Q: How does a nanobody hold on to a patch of the sulfurtransferase complex subunit TusB where oily side chains lie among polar and charged ones?

The target: MLHTISTANQSIVDTQLISQQDAVLFWQNGVIIALQDNPLLNEIIKKTAHCYIIDNDIQARGLQPFIDPRVKIINMQQAVELTAINYPQMNWQ

The starting nanobody: QVQLQESGGGLVQAGGSLRLSCAASGRSVTVFVMGWFRQAPGKEREFVAAIERFSDDTKYVDSVKGRFTISRDNSKNTVYLEMNSLKPEDTAVYYCGALAGFPEEVDRPEDYNYWGQGTQVTVSS

Predicted structure:
Amino acid sequence: MLHTISTANQSIVDTQLISQQDAVLFWQNGVIIALQDNPLLNEIIKKTAHCYIIDNDIQARGLQPFIDPRVKIINMQQAVELTAINYPQMNWQ
Amino acid sequence: QVQLQESGGGLVQAGGSLRLSCAASGRSVTVFVMGWFRQAPGKEREFVAAIERFSDDTKYVDSVKGRFTISRDNSKNTVYLEMNSLKPEDTAVYYCGALAGFPEEVDRPEDYNYWGQGTQVTVSS
């Protein structure tokens, strides 16, 4: 399953719904969660190693030096392709 | 959503080399973990090599390390298996697979979503 997180609001993400065979994509305002030392990110990483973030949204916010290195940076085309082939999806927004 | 077609198999003497190709259509190979598997008669399909999505990270079964190389050419949407120092034990039908999901291991054929029809490799002694 692919989870997308597009909000900075940590209270809406239920990590109990994230399994080891899932992936998480941070985009839009959700990129704030992928910052180093974020408590929600630390919980998500314990659930799955498959964490991705869109380069456009971290560049737009000037956040690249602060993104946790365990999160894999991908471009917009790669994100579109990833979302196109992975079903079902859970959108946290 | 992706079609895979293997080619490049054939008959070769022990110690020889072959290059297998897996041409993909419909989707980019970079979005998948791409794997090579092989199946000898009466045996189950076994893992040979894989290349990770979005990267050049690779994994090999121990019996082929140092002899086989998996690679990807994104401009041709094609994955390759270069096979050197071939042995009779390498004789099998070789399959290309595409893995869309996120399993912990990439060496299980049951986790792969799309398969080619296979290409025969025969290594004579």
């Amino acid at each position: 399953m692919l989870h997308t997180i597009s909000t900075a609001n940590q209270s809406i993400v239920d990590t109990q719904l994230i399994s080891q065979q899932d992936a998480v994509l941070f985009w839009q305002n959700g990129v704030i969660i992928a910052l180093q030392d974020n408590p929600l990110l630390n919980e998500i990483i314990k659930k799955t190693a498959h964490c991705y973030i869109i380069d456009n949204d971290i560049q737009a916010r000037g956040l690249q030096p602060f993104i946790d290195p365990r999160v894999k940076i991908i471009n917009m085309q790669q994100a579109v392709e990833l979302t196109a082939i992975n079903y079902p999806q859970m959108n946290w927004q | 959503q992706v079609q895979l077609q293997e080619s490049g198999g054939g008959l070769v003497q022990a110690g020889g080399s072959l290059r297998l190709s897996c041409a993909a259509s419909g989707r980019s190979v970079t979005v998948f973990v791409m794997g090579w598997f092989r199946q000898a008669p009466g045996k189950e399909r076994e893992f040979v090599a894989a290349i990770e999505r979005f990267s050049d990270d690779t994994k090999y079964v121990d019996s082929v390390k140092g002899r086989f190389t998996i690679s990807r050419d994104n401009s041709k949407n094609t994955v390759y298996l270069e096979m050197n120092s071939l042995k009779p034990e390498d004789t099998a039908v070789y399959y290309c697979g595409a893995l869309a999901g996120f399993p912990e291991e990439v060496d299980r054929p049951e986790d792969y979503n799309y398969w080619g029809q296979g290409t025969q490799v025969t290594v004579s002694s």

A: It has to cover the oily groups without stranding polar ones away from water. Every structure and change in binding described here is a prediction, not a measurement. Numbering runs sequentially along each chain, and mutations are always in the nanobody.

Q: The starting design is the reference, the best so far. What does V31→I/F54→Y/A100→K do? V31 in CDR1 rests on target E81, L82 and I85, F54 in CDR2 on target Y52, I74, Q78 and L82, and A100 in CDR3 grazes target I85 and N86.

A: Computed binding goes down sharply, and no reliable pose emerges. Extra bulk or a buried polar group may be responsible, but the mutations cannot be separated.

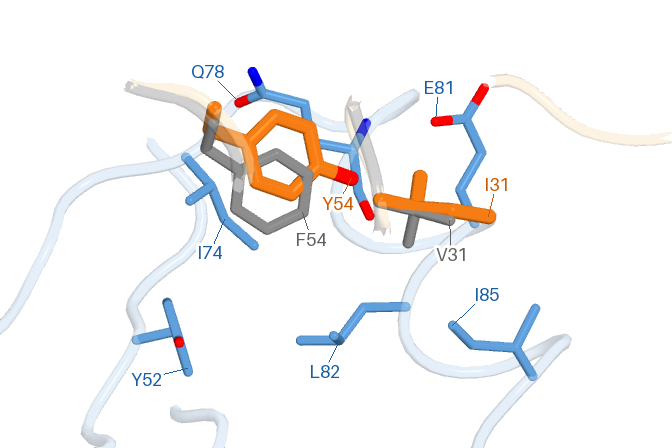
F54→Y and V31→I are overlaid on the reference pose near target Y52, L82 and I85, with old side chains gray, new ones orange and target residues blue. These views use one predicted model apiece and draw its polar contacts as dashes; the description keeps to bonds found in a majority of the models.

Q: And R27→Y/F102→L/E104→S? R27 in CDR1 touches target I85. In CDR3, F102 lies against target D22, A23, H50, Y52, L82 and N86, with a backbone hydrogen bond to H50, while E104 hydrogen-bonds to target Q20.

A: Computed binding goes far down, leaving the placement uncertain. Leucine may cover less than the broad ring it replaces, though this step cannot show that alone.

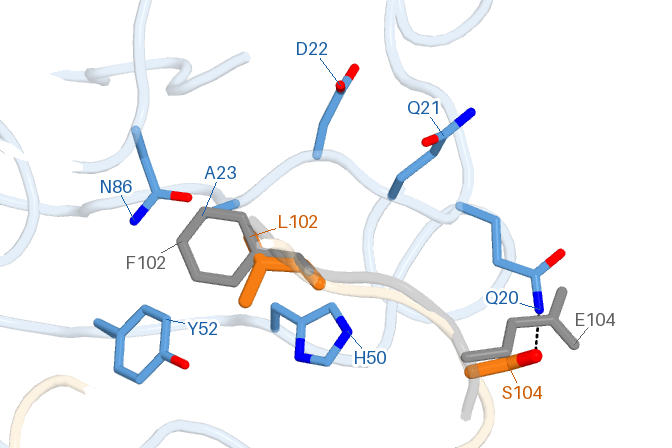
F102→L and E104→S appear with target Q20, H50 and Y52.

Q: What about S28→N/V31→K/F102→T? S28 in CDR1 brushes target E81, V31 meets the target helix carrying I85, and F102 lies against target H50 and Y52.

A: Computed binding goes down steeply, with no dependable pose. Two nonpolar contact residues become polar, which plausibly weakens the packing.

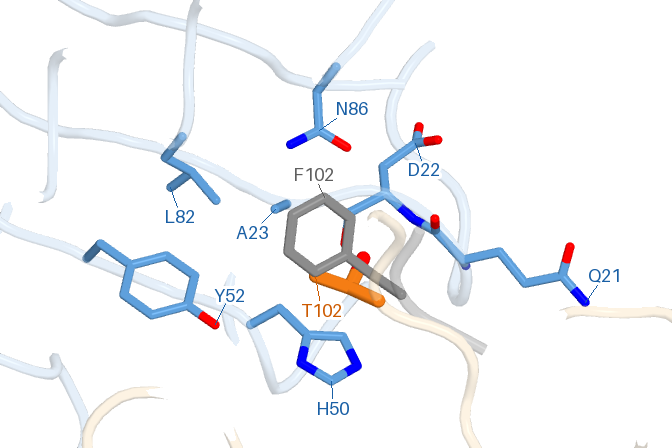
F102→T is overlaid on the reference pose beside target A23, H50 and Y52.

Q: How does F32→M/R53→K/F54→W fare? F32 in CDR1 leans on target I85, R53 in CDR2 skims target Y52 and L82, and F54 covers both.

A: There is a large drop in computed binding, and no clear pose. These chemically mild swaps all alter shape, which may spoil the fit.

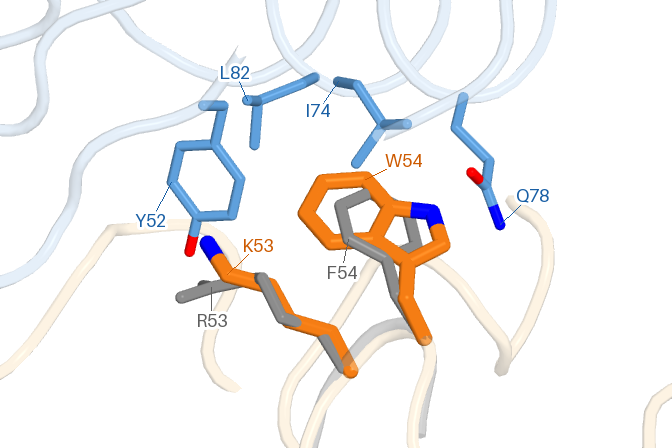
F54→W and R53→K are laid onto the reference pose near target Y52, I74 and L82.

Q: What if E104→R reverses the charge on the residue hydrogen-bonded to target Q20?

A: Computed binding holds steady. Arginine also touches and hydrogen-bonds to Q20, probably because a neutral amide can both donate and accept. The reference stays.

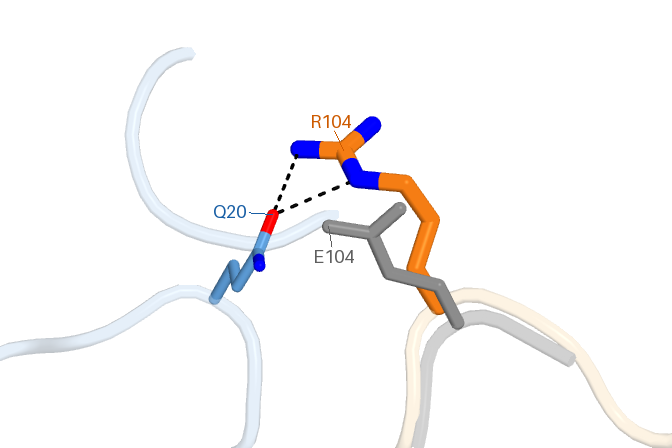
E104→R is shown beside target Q20.

Q: And T30→S/A100→R/D111→E? T30 in CDR1 and D111 in CDR3 have no lasting target contact, and A100 grazes target I85 and N86.

A: Computed binding is about the same. S30 brushes target E81, R100 skims target I85, N86 and Y87, E111 stays clear, and binder F102 picks up target Q21. A long cation evidently fits at 100, so the earlier lysine may have been tolerable.

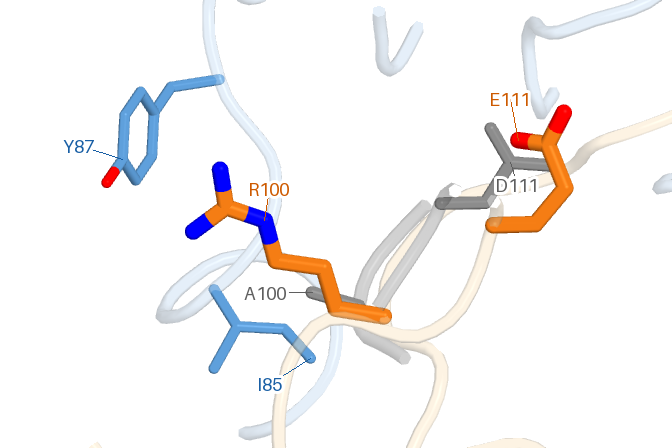
A100→R and D111→E appear with target I85 and Y87.

Q: What does T30→I do, at a position with no stable hold on the target?

A: It leaves computed binding essentially unchanged. Isoleucine just reaches target Q78, probably burying too little to matter, and is not kept.

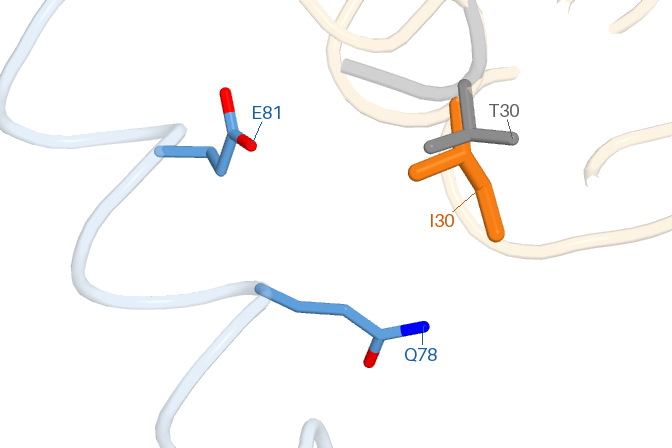
T30→I is drawn with target Q78 and E81.

Q: How about R27→Y alone, where arginine rests on target I85?

A: Computed binding goes up, and this becomes the reference. Tyrosine lies across target E81, A84 and I85, while the binder's S28 and A100 gain backbone hydrogen bonds to target E81 and N86 respectively. A flat ring likely covers this helix better than a flexible, charged chain. The second step's loss now points toward its CDR3 mutations.

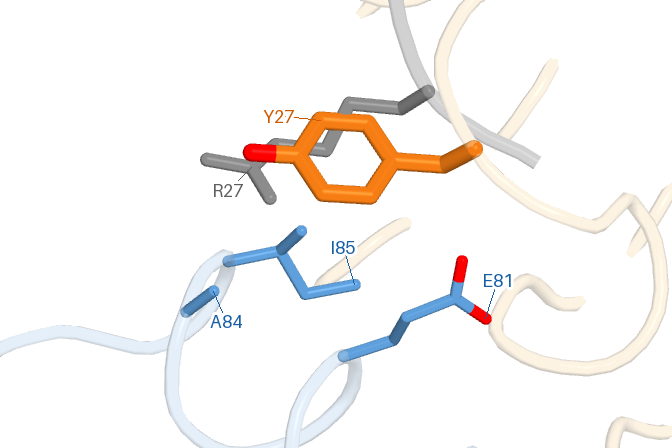
R27→Y is shown against target E81, A84 and I85.

Q: With Y27 in place, what does T30→A/F54→I/A100→G do? T30 now brushes target Q78, F54 contacts target Y52, K72, I74, Q78 and L82, and A100 touches target I85 and bonds to N86.

A: Computed binding goes down heavily, and the pose is unresolved. Every side chain shrinks, so lost packing is a reasonable guess.

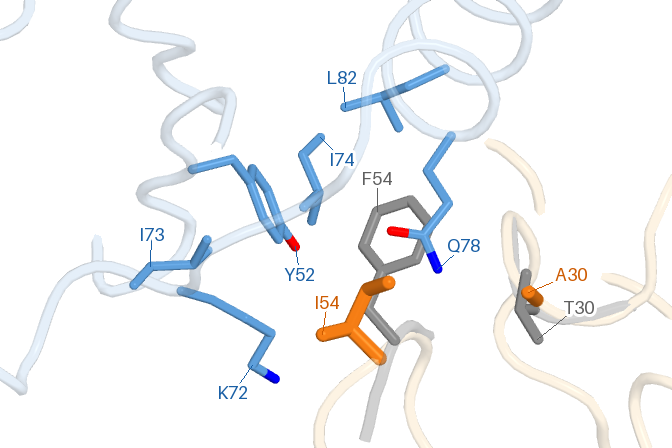
F54→I and T30→A are overlaid on the reference pose near target Y52, I74 and Q78.

Q: And V106→T, at a CDR3 position with no sustained target contact?

A: Computed binding hardly moves. Threonine is similar in size and also stays off the target.

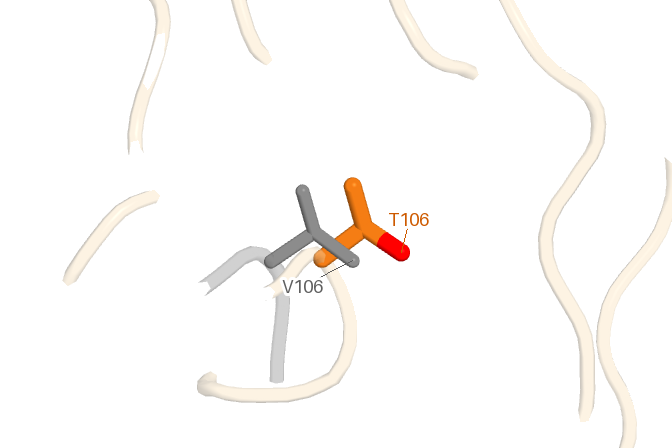
V106→T is shown with no target residue close enough to draw.

Q: What follows from R53→Q/A100→L/G101→Q? R53 skims target Y52, K72 and L82, A100 sits on target I85 and bonds to N86, and G101 in CDR3 grazes that asparagine.

A: Computed binding goes far down, without a trustworthy pose. Replacing glycine could restrict the loop just before binder F102, though either other mutation might contribute.

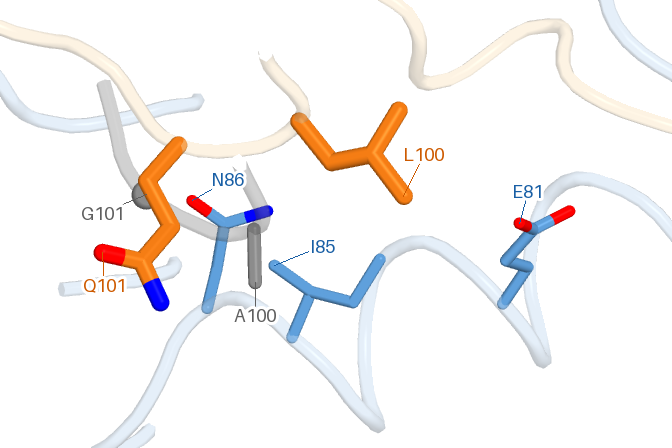
A100→L and G101→Q appear near target E81, I85 and N86.

Q: What about F32→H/A100→L/E104→M? F32 and A100 both meet target I85, A100 bonds to target N86, and E104 touches target Q20.

A: Down goes computed binding, by a wide margin, with no settled pose. A more polar ring and a bulkier neighbor may disturb the packing around target I85.

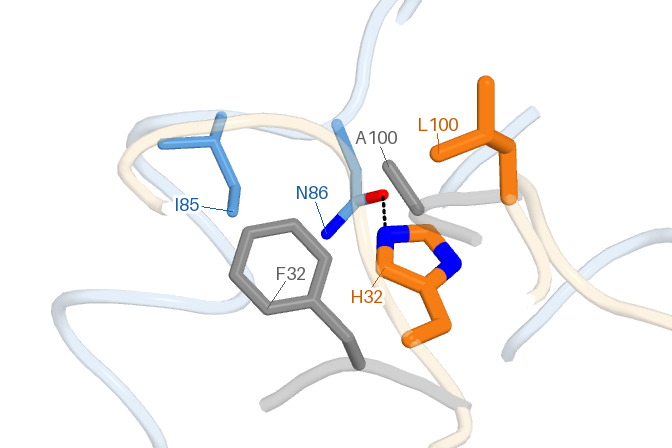
F32→H and A100→L are drawn with target I85 and N86.

Q: And V31→L/S55→L/E104→Q? V31 rests on target E81, L82 and I85, S55 in CDR2 brushes target K72, and E104 meets target Q20.

A: Computed binding goes down sharply, and no convincing pose forms. Since position 104 accepts even a charge reversal, the added bulk at 31 or 55 seems the likelier cause.

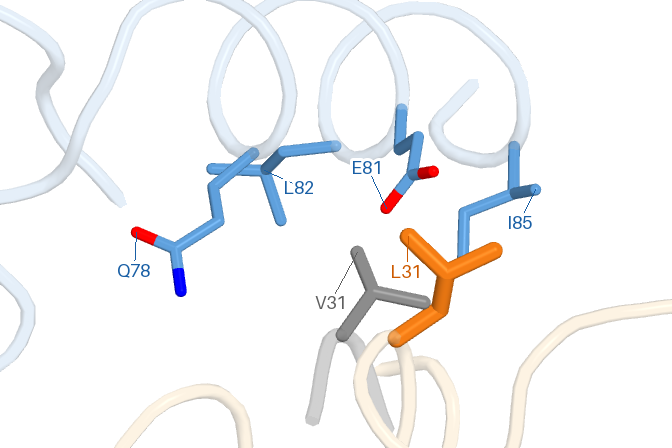
V31→L is shown beside target E81, L82 and I85.

Q: What does F102→V do by itself? The ring lies against target D22, A23, H50, Y52, L82 and N86.

A: Computed binding goes down greatly, and the pose becomes unreliable. Here the loss belongs to one mutation. Valine is nonpolar but probably too short to span this surface, which also fits the leucine and threonine results.

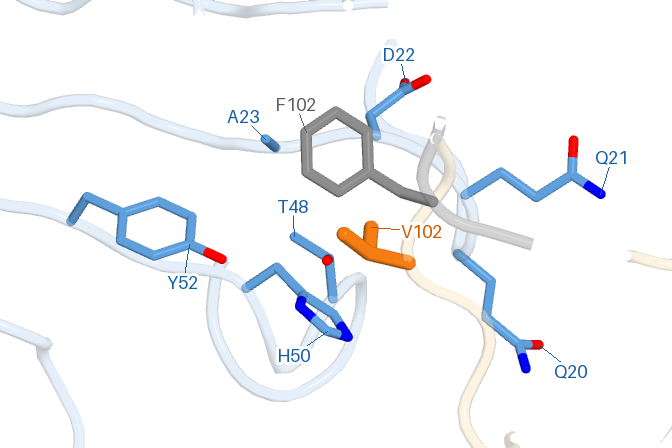
F102→V appears with target D22, A23, H50 and Y52.

Q: How does T30→I/T58→A/E104→Y fare? T30 grazes target Q78, T58 in CDR2 has no regular target contact, and E104 touches target Q20.

A: Computed binding goes up, making this the reference. I30 settles against target Q78, Y104 lies on and hydrogen-bonds to target Q20, and A58 stays clear. Binder S28 adds a hydrogen bond to target E81, and binder V31 trades target L82 for Q78. Better coverage of the glutamines may explain the gain, but no mutation can claim it alone, and I30 by itself was neutral earlier.

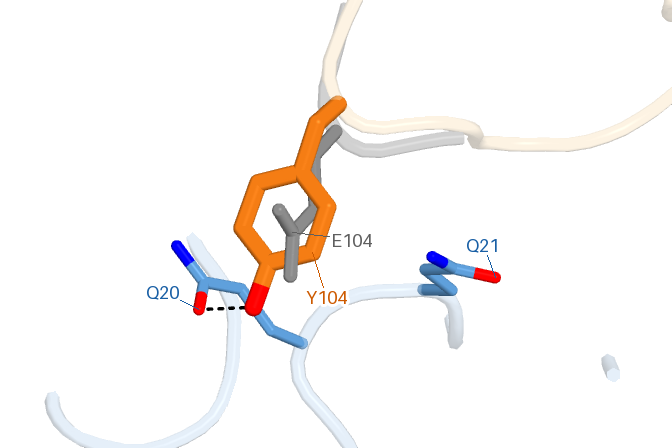
E104→Y is shown with target Q20 and Q21.

Q: From there, what about Y27→W/S28→H/F102→Y? Y27 covers target E81, A84 and I85, S28 hydrogen-bonds to E81, and F102 lies against target D22, A23, H50, Y52 and N86.

A: Computed binding goes far down, and the nanobody adopts a different pose. W27 and H28 have no lasting contacts, while Y102 touches target Q20 and T48 and hydrogen-bonds to the backbone of target I45. The larger side chains may not fit the original arrangement.

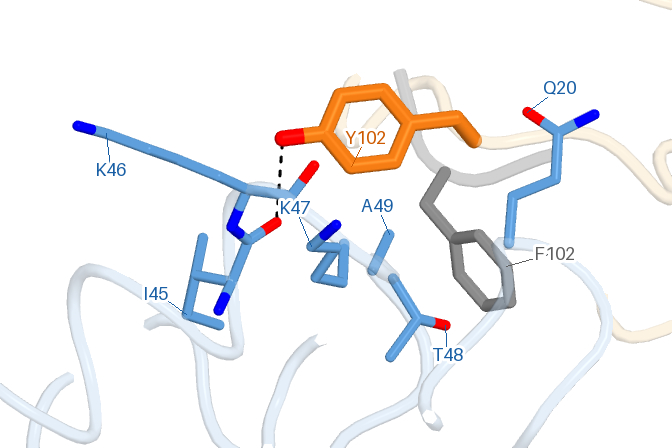
F102→Y is shown near target Q20, I45 and T48, with the old binder laid onto the new pose.

Q: And Y27→W/F54→Y/G101→Y? Y27 lies along the target helix, F54 covers target Y52, I74, Q78 and L82, and G101 brushes target N86.

A: A steep fall in computed binding comes with no credible pose. All three loops gain bulk, so crowding is plausible.

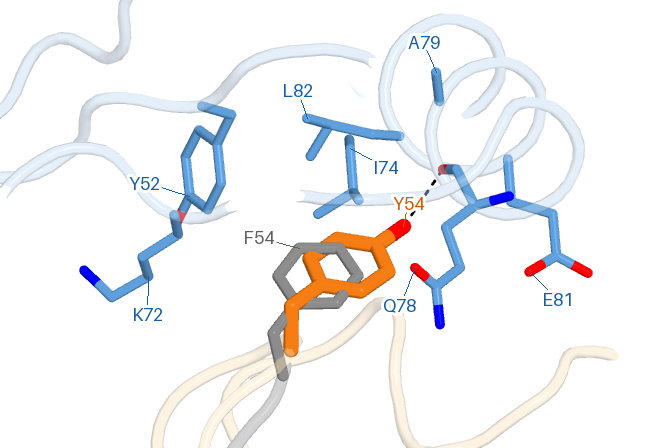
F54→Y is drawn among target Y52, I74, Q78 and L82.

Q: What does Y27→D/F32→W/F54→Y do? Y27 touches target E81, A84 and I85, F32 shares I85, and F54 rests on target Y52, I74, Q78 and L82.

A: Computed binding goes down a long way, with the pose undetermined. Aspartate could repel target E81, and the enlarged rings may fit poorly.

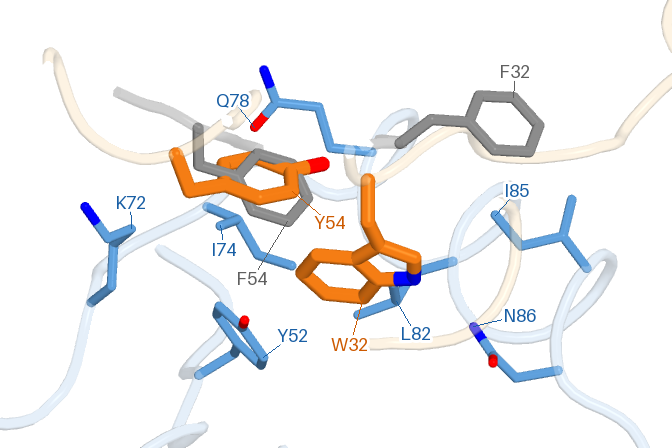
F54→Y and F32→W are overlaid on the reference pose near target Y52, L82 and I85.

Q: What about V106→T on this reference, where valine still has no steady target contact?

A: Computed binding stays level. Threonine again makes no lasting contact, and the reference stands.

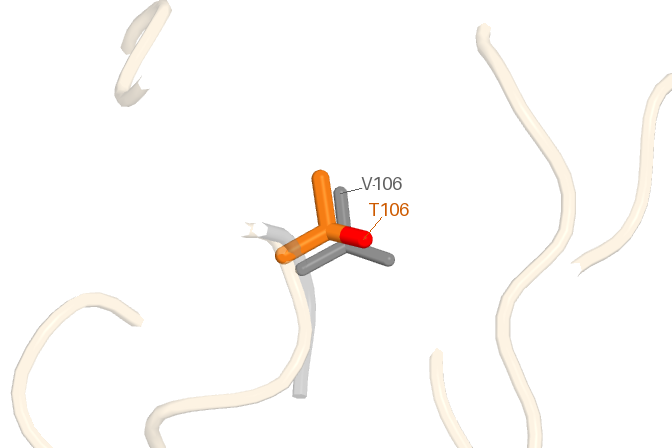
V106→T appears without any target residue near enough to draw.

Q: Which design comes out best?

A: The one carrying R27→Y/T30→I/T58→A/E104→Y. Its computed binding is far above the start's, though the modelled interface is only moderately confident.

Its sequence: QVQLQESGGGLVQAGGSLRLSCAASGYSVIVFVMGWFRQAPGKEREFVAAIERFSDDAKYVDSVKGRFTISRDNSKNTVYLEMNSLKPEDTAVYYCGALAGFPYEVDRPEDYNYWGQGTQVTVSS

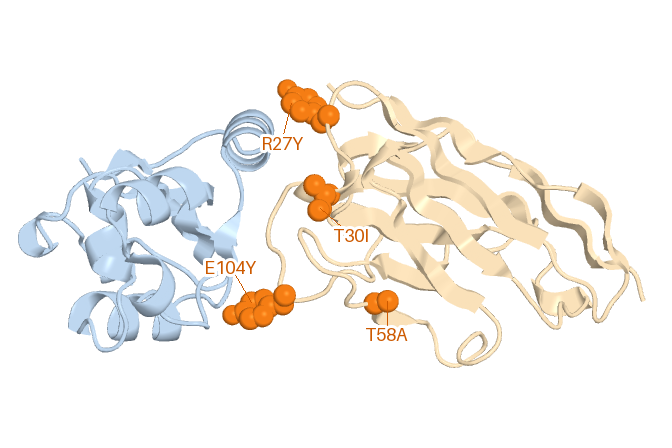
The final complex shows the target in pale blue, the binder in pale orange and the side chains that differ from the start as orange spheres.

Q: What does this target want from a binder?

A: The predictions favor closely fitted rings and compact nonpolar side chains. Tyrosine at binder position 27, over target E81, A84 and I85, is the one gain shown in isolation. Phenylalanine at 102, against target H50 and Y52, has the clearest case for being left alone.

They also favor keeping the binder's V31 and F32 on target I85, F54 over target Y52, I74 and L82, and G101 in the loop, although these were only replaced alongside other mutations. The binder's S28 and A100 supply hydrogen bonds to target E81 and N86. At the edges, its I30 and Y104 are favored as part of a set with A58, and position 104 suits a side chain able to hydrogen-bond to target Q20.

What to avoid, by these predictions, is shrinking the ring at 102 or reshaping several closely packed residues at once, even with chemically similar replacements.